# Point mutations in a minibinder against the flagellar secretion chaperone FliS

The target was the flagellar secretion chaperone FliS from Alphaproteobacteria.

Target sequence: MNNDFNINLYKKSQQSSNSVKTPHEIVRFLMENLLKSMKNIHNCINLVDESLEEAEVQKKMSKKELAAFKSKNASKALTIIYSLQVSLDFDKTPEISRNLFQLYEFCRIQIINSLLKKTKTGLIKAIEALKEILEGWLNISPGKTQSV

Starting binder sequence: MKTLEEAAEEFEEELEEIDEKGLSESGKKLLAFARAVLKRLKAFAESIDDDDDDEEDDELTEALIPVLISFRESLIARLKQ

The predicted pose of the binder on its target:
Amino acid sequence: MNNDFNINLYKKSQQSSNSVKTPHEIVRFLMENLLKSMKNIHNCINLVDESLEEAEVQKKMSKKELAAFKSKNASKALTIIYSLQVSLDFDKTPEISRNLFQLYEFCRIQIINSLLKKTKTGLIKAIEALKEILEGWLNISPGKTQSV
Amino acid sequence: MKTLEEAAEEFEEELEEIDEKGLSESGKKLLAFARAVLKRLKAFAESIDDDDDDEEDDELTEALIPVLISFRESLIARLKQ
Repeated sequence: MNNDFNINLYKKSQQSSNSVKTPHEIVRFLMENLLKSMKNIHNCINLVDESLEEAEVQKKMSKKELAAFKSKNASKALTIIYSLQVSLDFDKTPEISRNLFQLYEFCRIQIINSLLKKTKTGLIKAIEALKEILEGWLNISPGKTQSV
Repeated sequence: MKTLEEAAEEFEEELEEIDEKGLSESGKKLLAFARAVLKRLKAFAESIDDDDDDEEDDELTEALIPVLISFRESLIARLKQ
């Protein structure tokens, strides 16, 4: 139906002969890493407060080490968000690009809020929204680069 | 092969050549956003140089390079028309 969706939504990255990833794979990889970083931030908030099931992973981390891990994941997430935003092609798909830009803005704001307020409510919503976008991205990608 | 920091510095140098006074208001906002993006990417590249052997950071950095190069090309073309 929207065969141009994959290619037109994000600008074409440099054509890869030595690049590990195609443009679609780059976006998928960025979204997956953003999700991972946001989940790590969310889990750090829980583990500082009360989590029992993840205590084994975090048993050896002090409060300062957990804060540093959270900060590193936030830095990675913010970097990825900017990269996804700059990849959007507003000329070819302006309405979809604006909507995704705003979703990524929501993610960025919730990451910052989670760092400042030690709350995870908005961050959870951002994670769930991004999961749905990634699922849609994966469902569109197979075999679409050669469709006529 | 360029590193992420090298690609960001090259882009930043090209942005410094742009006459900001000649830009529309939307062009000025885009230029400001690009500078914020570059500052973030350079800070990230510096942080992972200090880091352990996290292979995910290396793979992420490799993925970010073509994104940055593509952004540079489209942004410069748009600002210079």

All structures and effects on binding described here were predicted by computation, and none was measured.

## Leu60Ile

Leu60Ile, in helix 3 of the binder, was predicted to be harmless but brought no gain. Leucine lay against target Lys76 and Ile80, and isoleucine kept both contacts while also reaching Phe29 and Asn33. The site apparently accepted either shape of a medium-sized hydrophobic side chain. The starting sequence remained the working design.

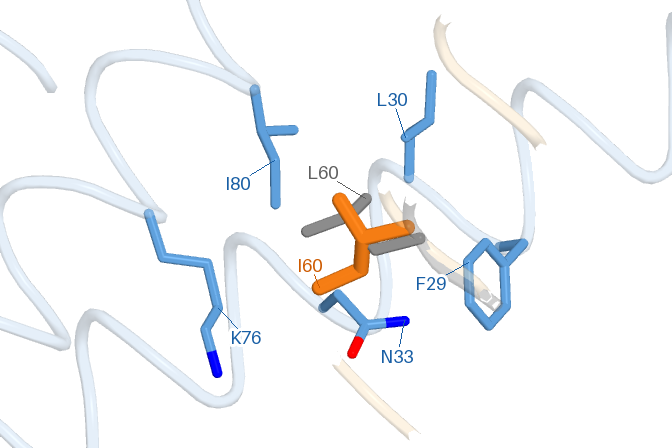
Leu60Ile, with the old side chain in gray, the new one in orange and target Phe29, Leu30, Asn33, Lys76 and Ile80 in blue. Throughout, dashed lines are the polar contacts of just the one model drawn; the discussion ignores those that don't recur across predictions.

## Phe71Gln

The Phe71Gln variant underperformed the working design by a wide margin in silico. The phenylalanine, in helix 3, had rested on target Val86, whereas the glutamine variant could not be placed reliably on the target. A flexible polar amide was probably a poor substitute for an aromatic face over a valine. Phe71 was retained.

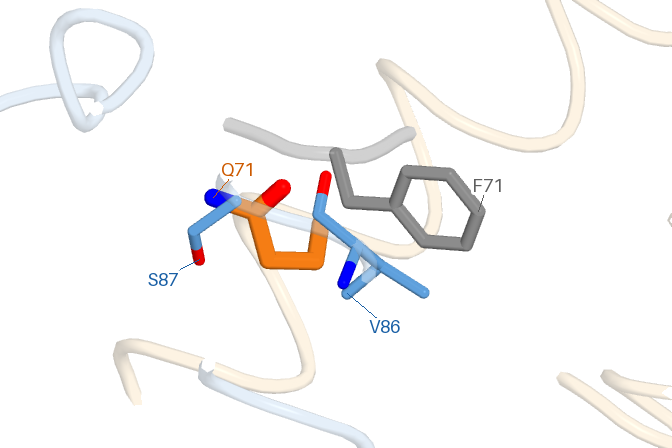
Phe71Gln beside target Val86 and Ser87.

## Leu64Arg

The predicted effect of Leu64Arg was strongly negative, and the mutation was discarded. Leu64, in helix 3, only grazed target Leu30, Thr79 and Ser83, yet arginine there left the binding mode uncertain. These neighbors offered no negative charge, so a long cationic side chain may have been both crowded and poorly compensated.

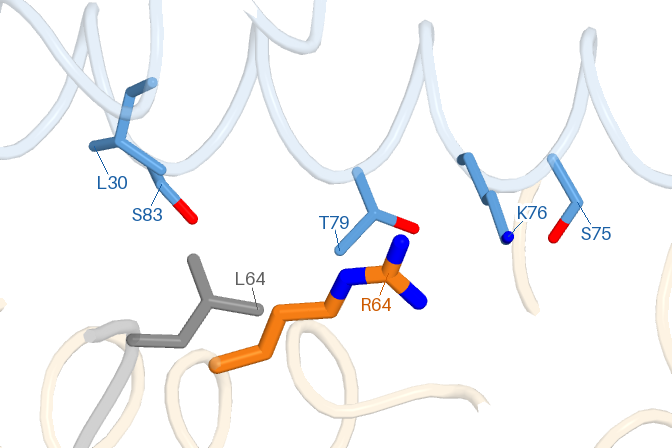
Leu64Arg among target Leu30, Ser75, Lys76, Thr79 and Ser83.

## Phe71Tyr

Phe71Tyr greatly outperformed the working design in silico. Tyrosine covered target Val86 as phenylalanine had, while binder Ser74 lost its packing against target Lys11. Preserving the ring presumably preserved the nonpolar contact that glutamine could not supply. No hydrogen bond from the added hydroxyl to the target was seen, and the contacts did not explain the size of the gain. This variant became the working design.

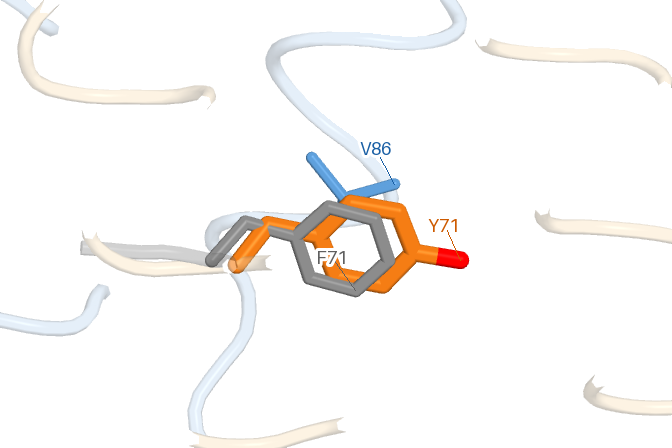
Phe71Tyr next to target Val86.

## Asp57Asn

Asp57Asn was neither superior nor inferior by the score. In the working design, this helix 3 aspartate formed salt bridges with target Lys72 and Lys76, which asparagine replaced with a hydrogen bond to Lys76. A neutral polar group seemed sufficient here, perhaps because other binder acids lay nearby. The working design kept Asp57.

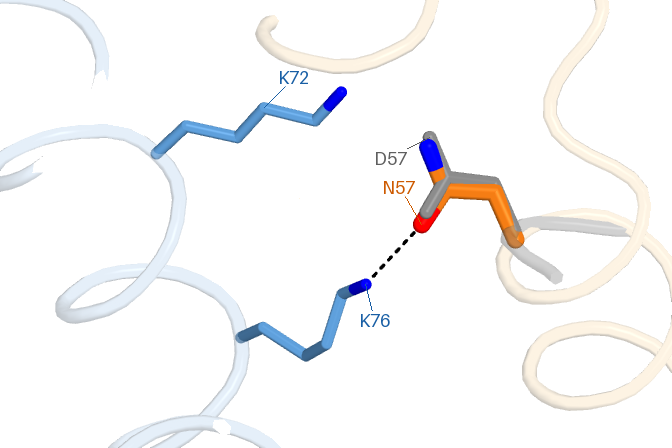
Asp57Asn with target Lys72 and Lys76.

## Val67Thr

Val67Thr was predicted to be very harmful. Both side chains sat against target Ser83 from helix 3, so the contacts alone did not account for the loss. Threonine has nearly the shape of valine but carries a hydroxyl in place of a methyl group, and the likely cost was shielding that hydroxyl from water without a good partner. The mutation was not adopted.

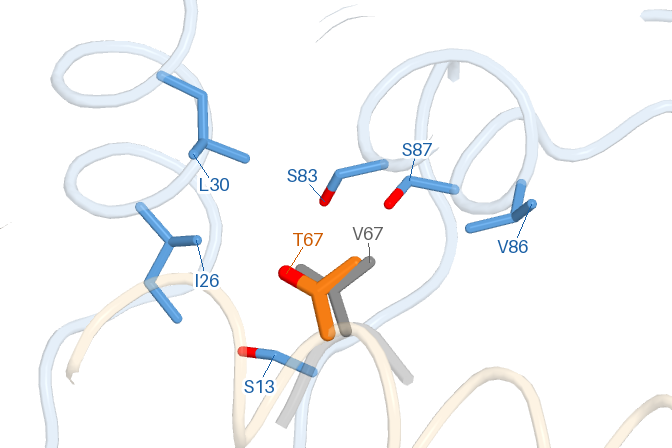
Val67Thr near target Ile26, Leu30, Ser83, Val86 and Ser87.

## Val67His

Histidine at the same position, Val67His, was also far inferior by the score. Valine's contact with target Ser83 gave way to a complex with no dependable arrangement. The imidazole ring is both larger and more polar than valine. Together with the threonine result, this suggested a snug site that favored a small nonpolar residue, and Val67 stayed.

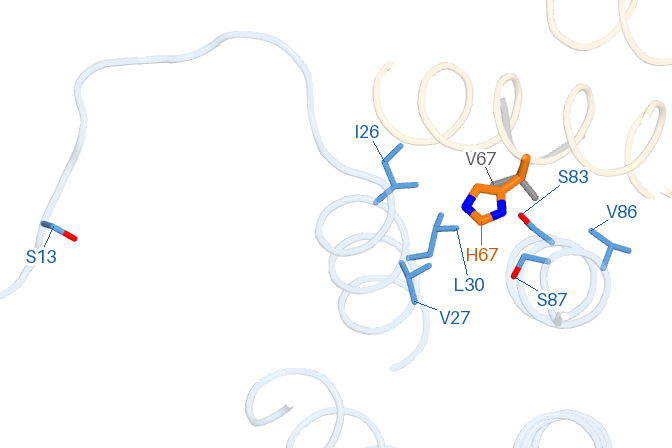
Val67His surrounded by target Ile26, Val27, Leu30, Ser83, Val86 and Ser87.

## Glu56Leu

Glu56Leu underperformed in silico and was dropped. The glutamate, near the start of helix 3, had formed a salt bridge with target Lys36. Leucine instead leaned on target Phe29, and binder Ser74 regained its packing against target Lys11. The new contacts apparently did not repay the loss of the charge pair.

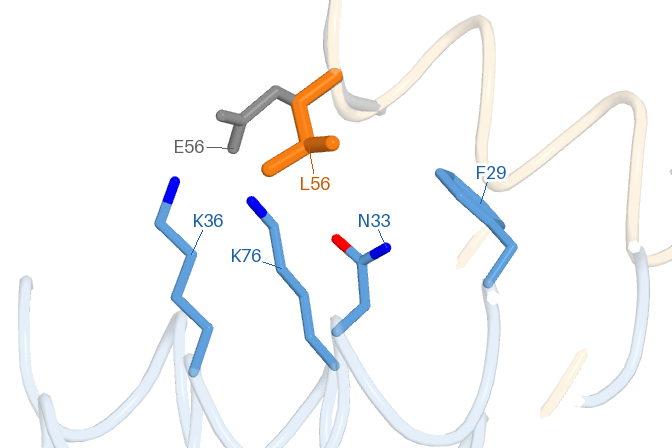
Glu56Leu with target Phe29, Asn33, Lys36 and Lys76.

## Val37Leu

For Val37Leu, in helix 2, the predicted effect was large and negative. Leucine touched the same target residues as valine, Tyr82 and Val86, so no lost contact explained the result. The longer side chain may have crowded a closely fitted patch and disturbed the seating of the helix. The working design was unchanged.

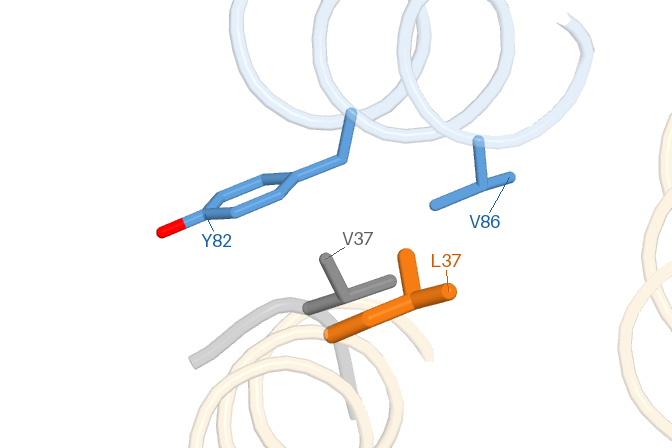
Val37Leu against target Tyr82 and Val86.

## Arg40Gln

Arg40Gln was predicted to be helpful. Arginine, in helix 2, had lain across target Leu78, Thr79 and Tyr82 without forming a salt bridge. Glutamine preserved that packing and added hydrogen bonds to Thr79 and the backbone of Ser75, while neighboring binder Leu41 came into contact with Thr79. The shorter, neutral amide probably matched these polar groups better, and removing a positive charge may also have suited the lysine-rich surface. The mutation joined Phe71Tyr in the working design.

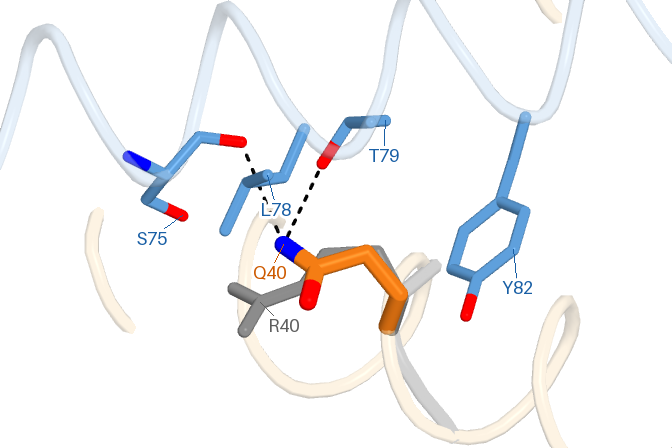
Arg40Gln with target Ser75, Leu78, Thr79 and Tyr82.

## Met1Phe

Met1Phe made no appreciable difference in silico. The methionine at the binder's N-terminus had only brushed target Asn18, and phenylalanine found no consistent partner. The position appeared to lie outside the working interface, where an aromatic ring had little to contribute. The mutation was not carried forward.

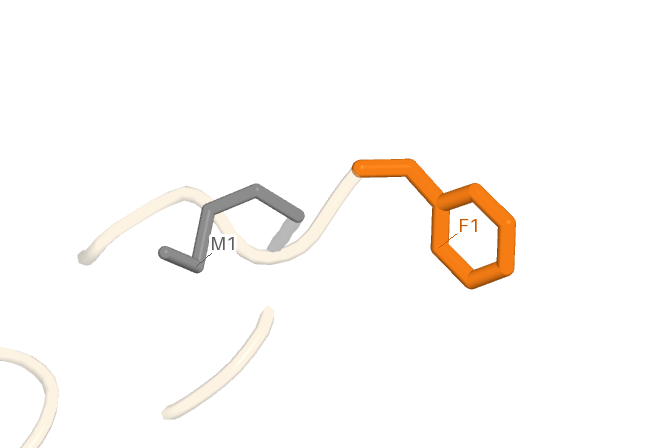
Met1Phe, with the earlier binder superimposed on the new pose and no target residue close enough to be drawn.

## Ser70Val

The predicted effect of Ser70Val was neutral. This helix 3 serine had made only marginal contact with target loop residues Lys11 and Ser13. Valine met target Leu9, but binder Ser74 lost its hydrogen bond to target Lys11. The two changes may have offset each other, or contacts with this end of the target may have mattered little. Ser70 was kept.

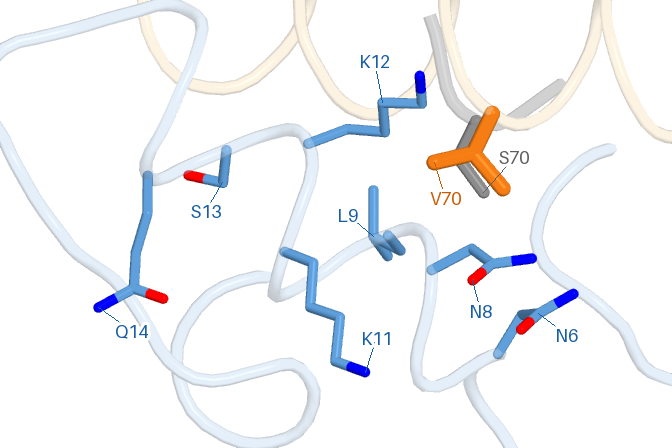
Ser70Val beside target Leu9, Lys11, Lys12 and Ser13.

## Leu60Asp

Leu60Asp fell far below the working design in silico and was set aside. Leucine by then nestled among target Phe29, Lys76 and Ile80, whereas the aspartate variant yielded no trustworthy complex. Although Lys76 offered an opposite charge, a short carboxylate probably could not replace the nonpolar surface presented to Phe29 and Ile80.

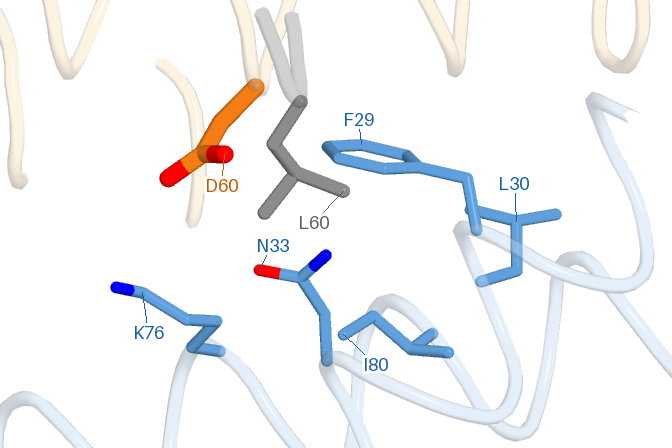
Leu60Asp, superimposed on the earlier design's pose, with target Phe29, Leu30, Asn33, Lys76 and Ile80.

## Leu60Lys

Leu60Lys, which introduced the opposite charge, was likewise predicted to be very harmful. In place of leucine's packing with target Phe29, Lys76 and Ile80, there was again no well-defined placement of the binder. Repulsion from Lys76 may have contributed. However, isoleucine had been tolerated and both charges had not, which pointed to a need for hydrophobic character. Leu60 remained.

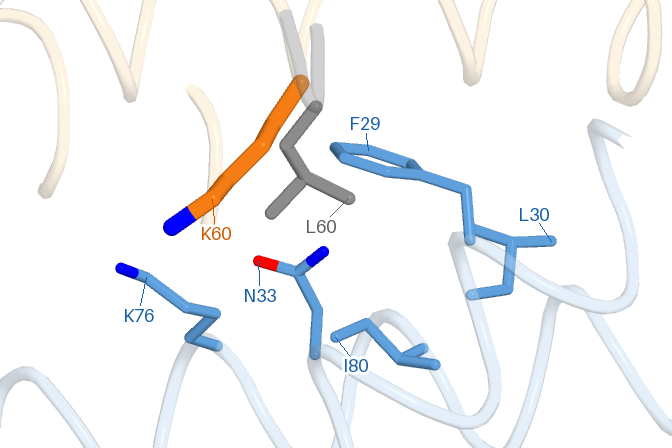
Leu60Lys, overlaid on the earlier design's pose, among target Phe29, Leu30, Asn33, Lys76 and Ile80.

## Asp57Glu

Asp57Glu performed on a par with the working design in silico. Aspartate had bridged target Lys72 and Lys76, while the longer glutamate paired with Lys72 alone and also lay along it. As with asparagine, the exact pairing seemed unimportant among these flexible lysines. The mutation was not taken up.

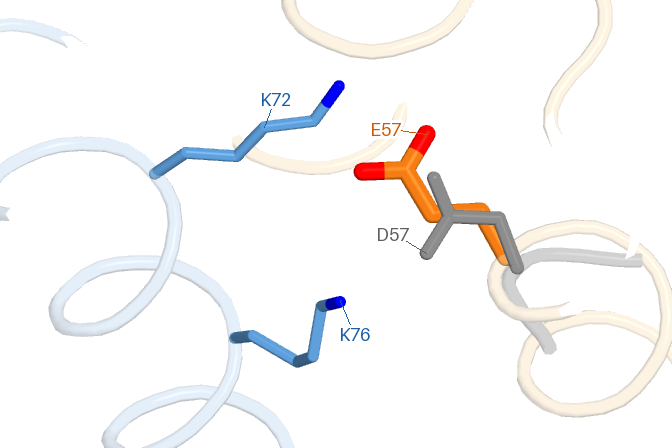
Asp57Glu near target Lys72 and Lys76.

## Leu41His

Leu41His, in helix 2, was superior to the working design by the score. Histidine rested on target Thr79 as leucine had, and binder Leu64 now packed against Thr79 as well. The flat, partly polar ring may have let the two binder helices settle more closely around this threonine, although no hydrogen bond from histidine to the target was seen. The mutation was kept.

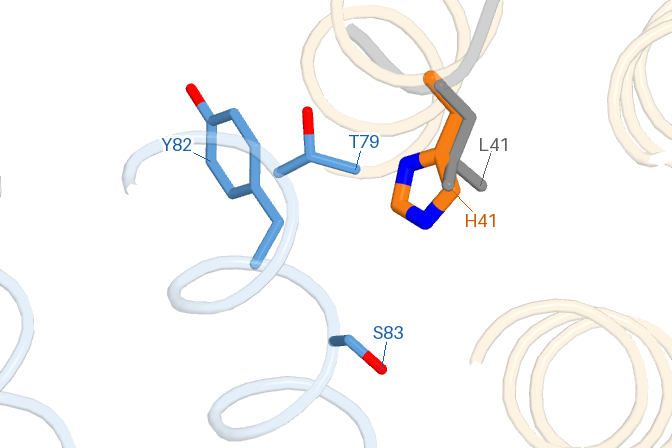
Leu41His with target Thr79, Tyr82 and Ser83.

## The final design

The best design combined Phe71Tyr, Arg40Gln and Leu41His. It far outperformed the starting binder in silico, and its interface was predicted with confidence.

Final binder sequence: MKTLEEAAEEFEEELEEIDEKGLSESGKKLLAFARAVLKQHKAFAESIDDDDDDEEDDELTEALIPVLISYRESLIARLKQ

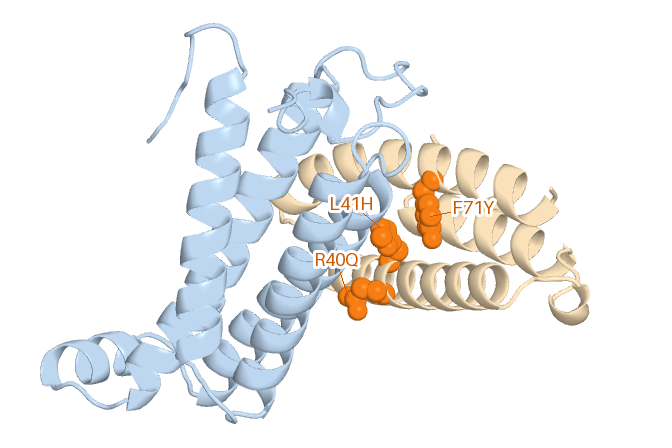
The whole final complex, with the target in pale blue, the binder in pale orange and the side chains that differ from the start as orange spheres.

## What the predictions favor against FliS

The modelled interface centered on the target's helical surface from Ser75 to Val86, together with Phe29. On binder helix 3, the predictions favored leucine or isoleucine at position 60 against target Phe29, Lys76 and Ile80, and a small nonpolar valine at 67 against Ser83. Position 71 called for an aromatic ring over target Val86, with tyrosine much preferred to phenylalanine.

On helix 2, they favored a compact valine at 37 against target Tyr82, glutamine at 40 to hydrogen-bond with Ser75 and Thr79, and histidine at 41 against Thr79. Binder Phe33 and Phe44 added aromatic packing on either side of this group, but neither was varied.

Around this core, binder acids complemented the target's lysines. Glutamate at 56, paired with target Lys36, was preferred to leucine, while position 57 accepted aspartate, glutamate or asparagine. Further salt bridges, all untested, linked binder Asp51 and Asp54 to target Lys72, binder Glu59 to target Lys21, and binder Arg78 to target Asp91. The mutations at peripheral positions 1 and 70 offered no predicted benefit.

The predictions argued against charge at 60, arginine at 64, polar replacements at 67, loss of the ring at 71 and extra bulk at 37. They favored a closely fitted, largely nonpolar core, with polar side chains placed where the target offered a partner.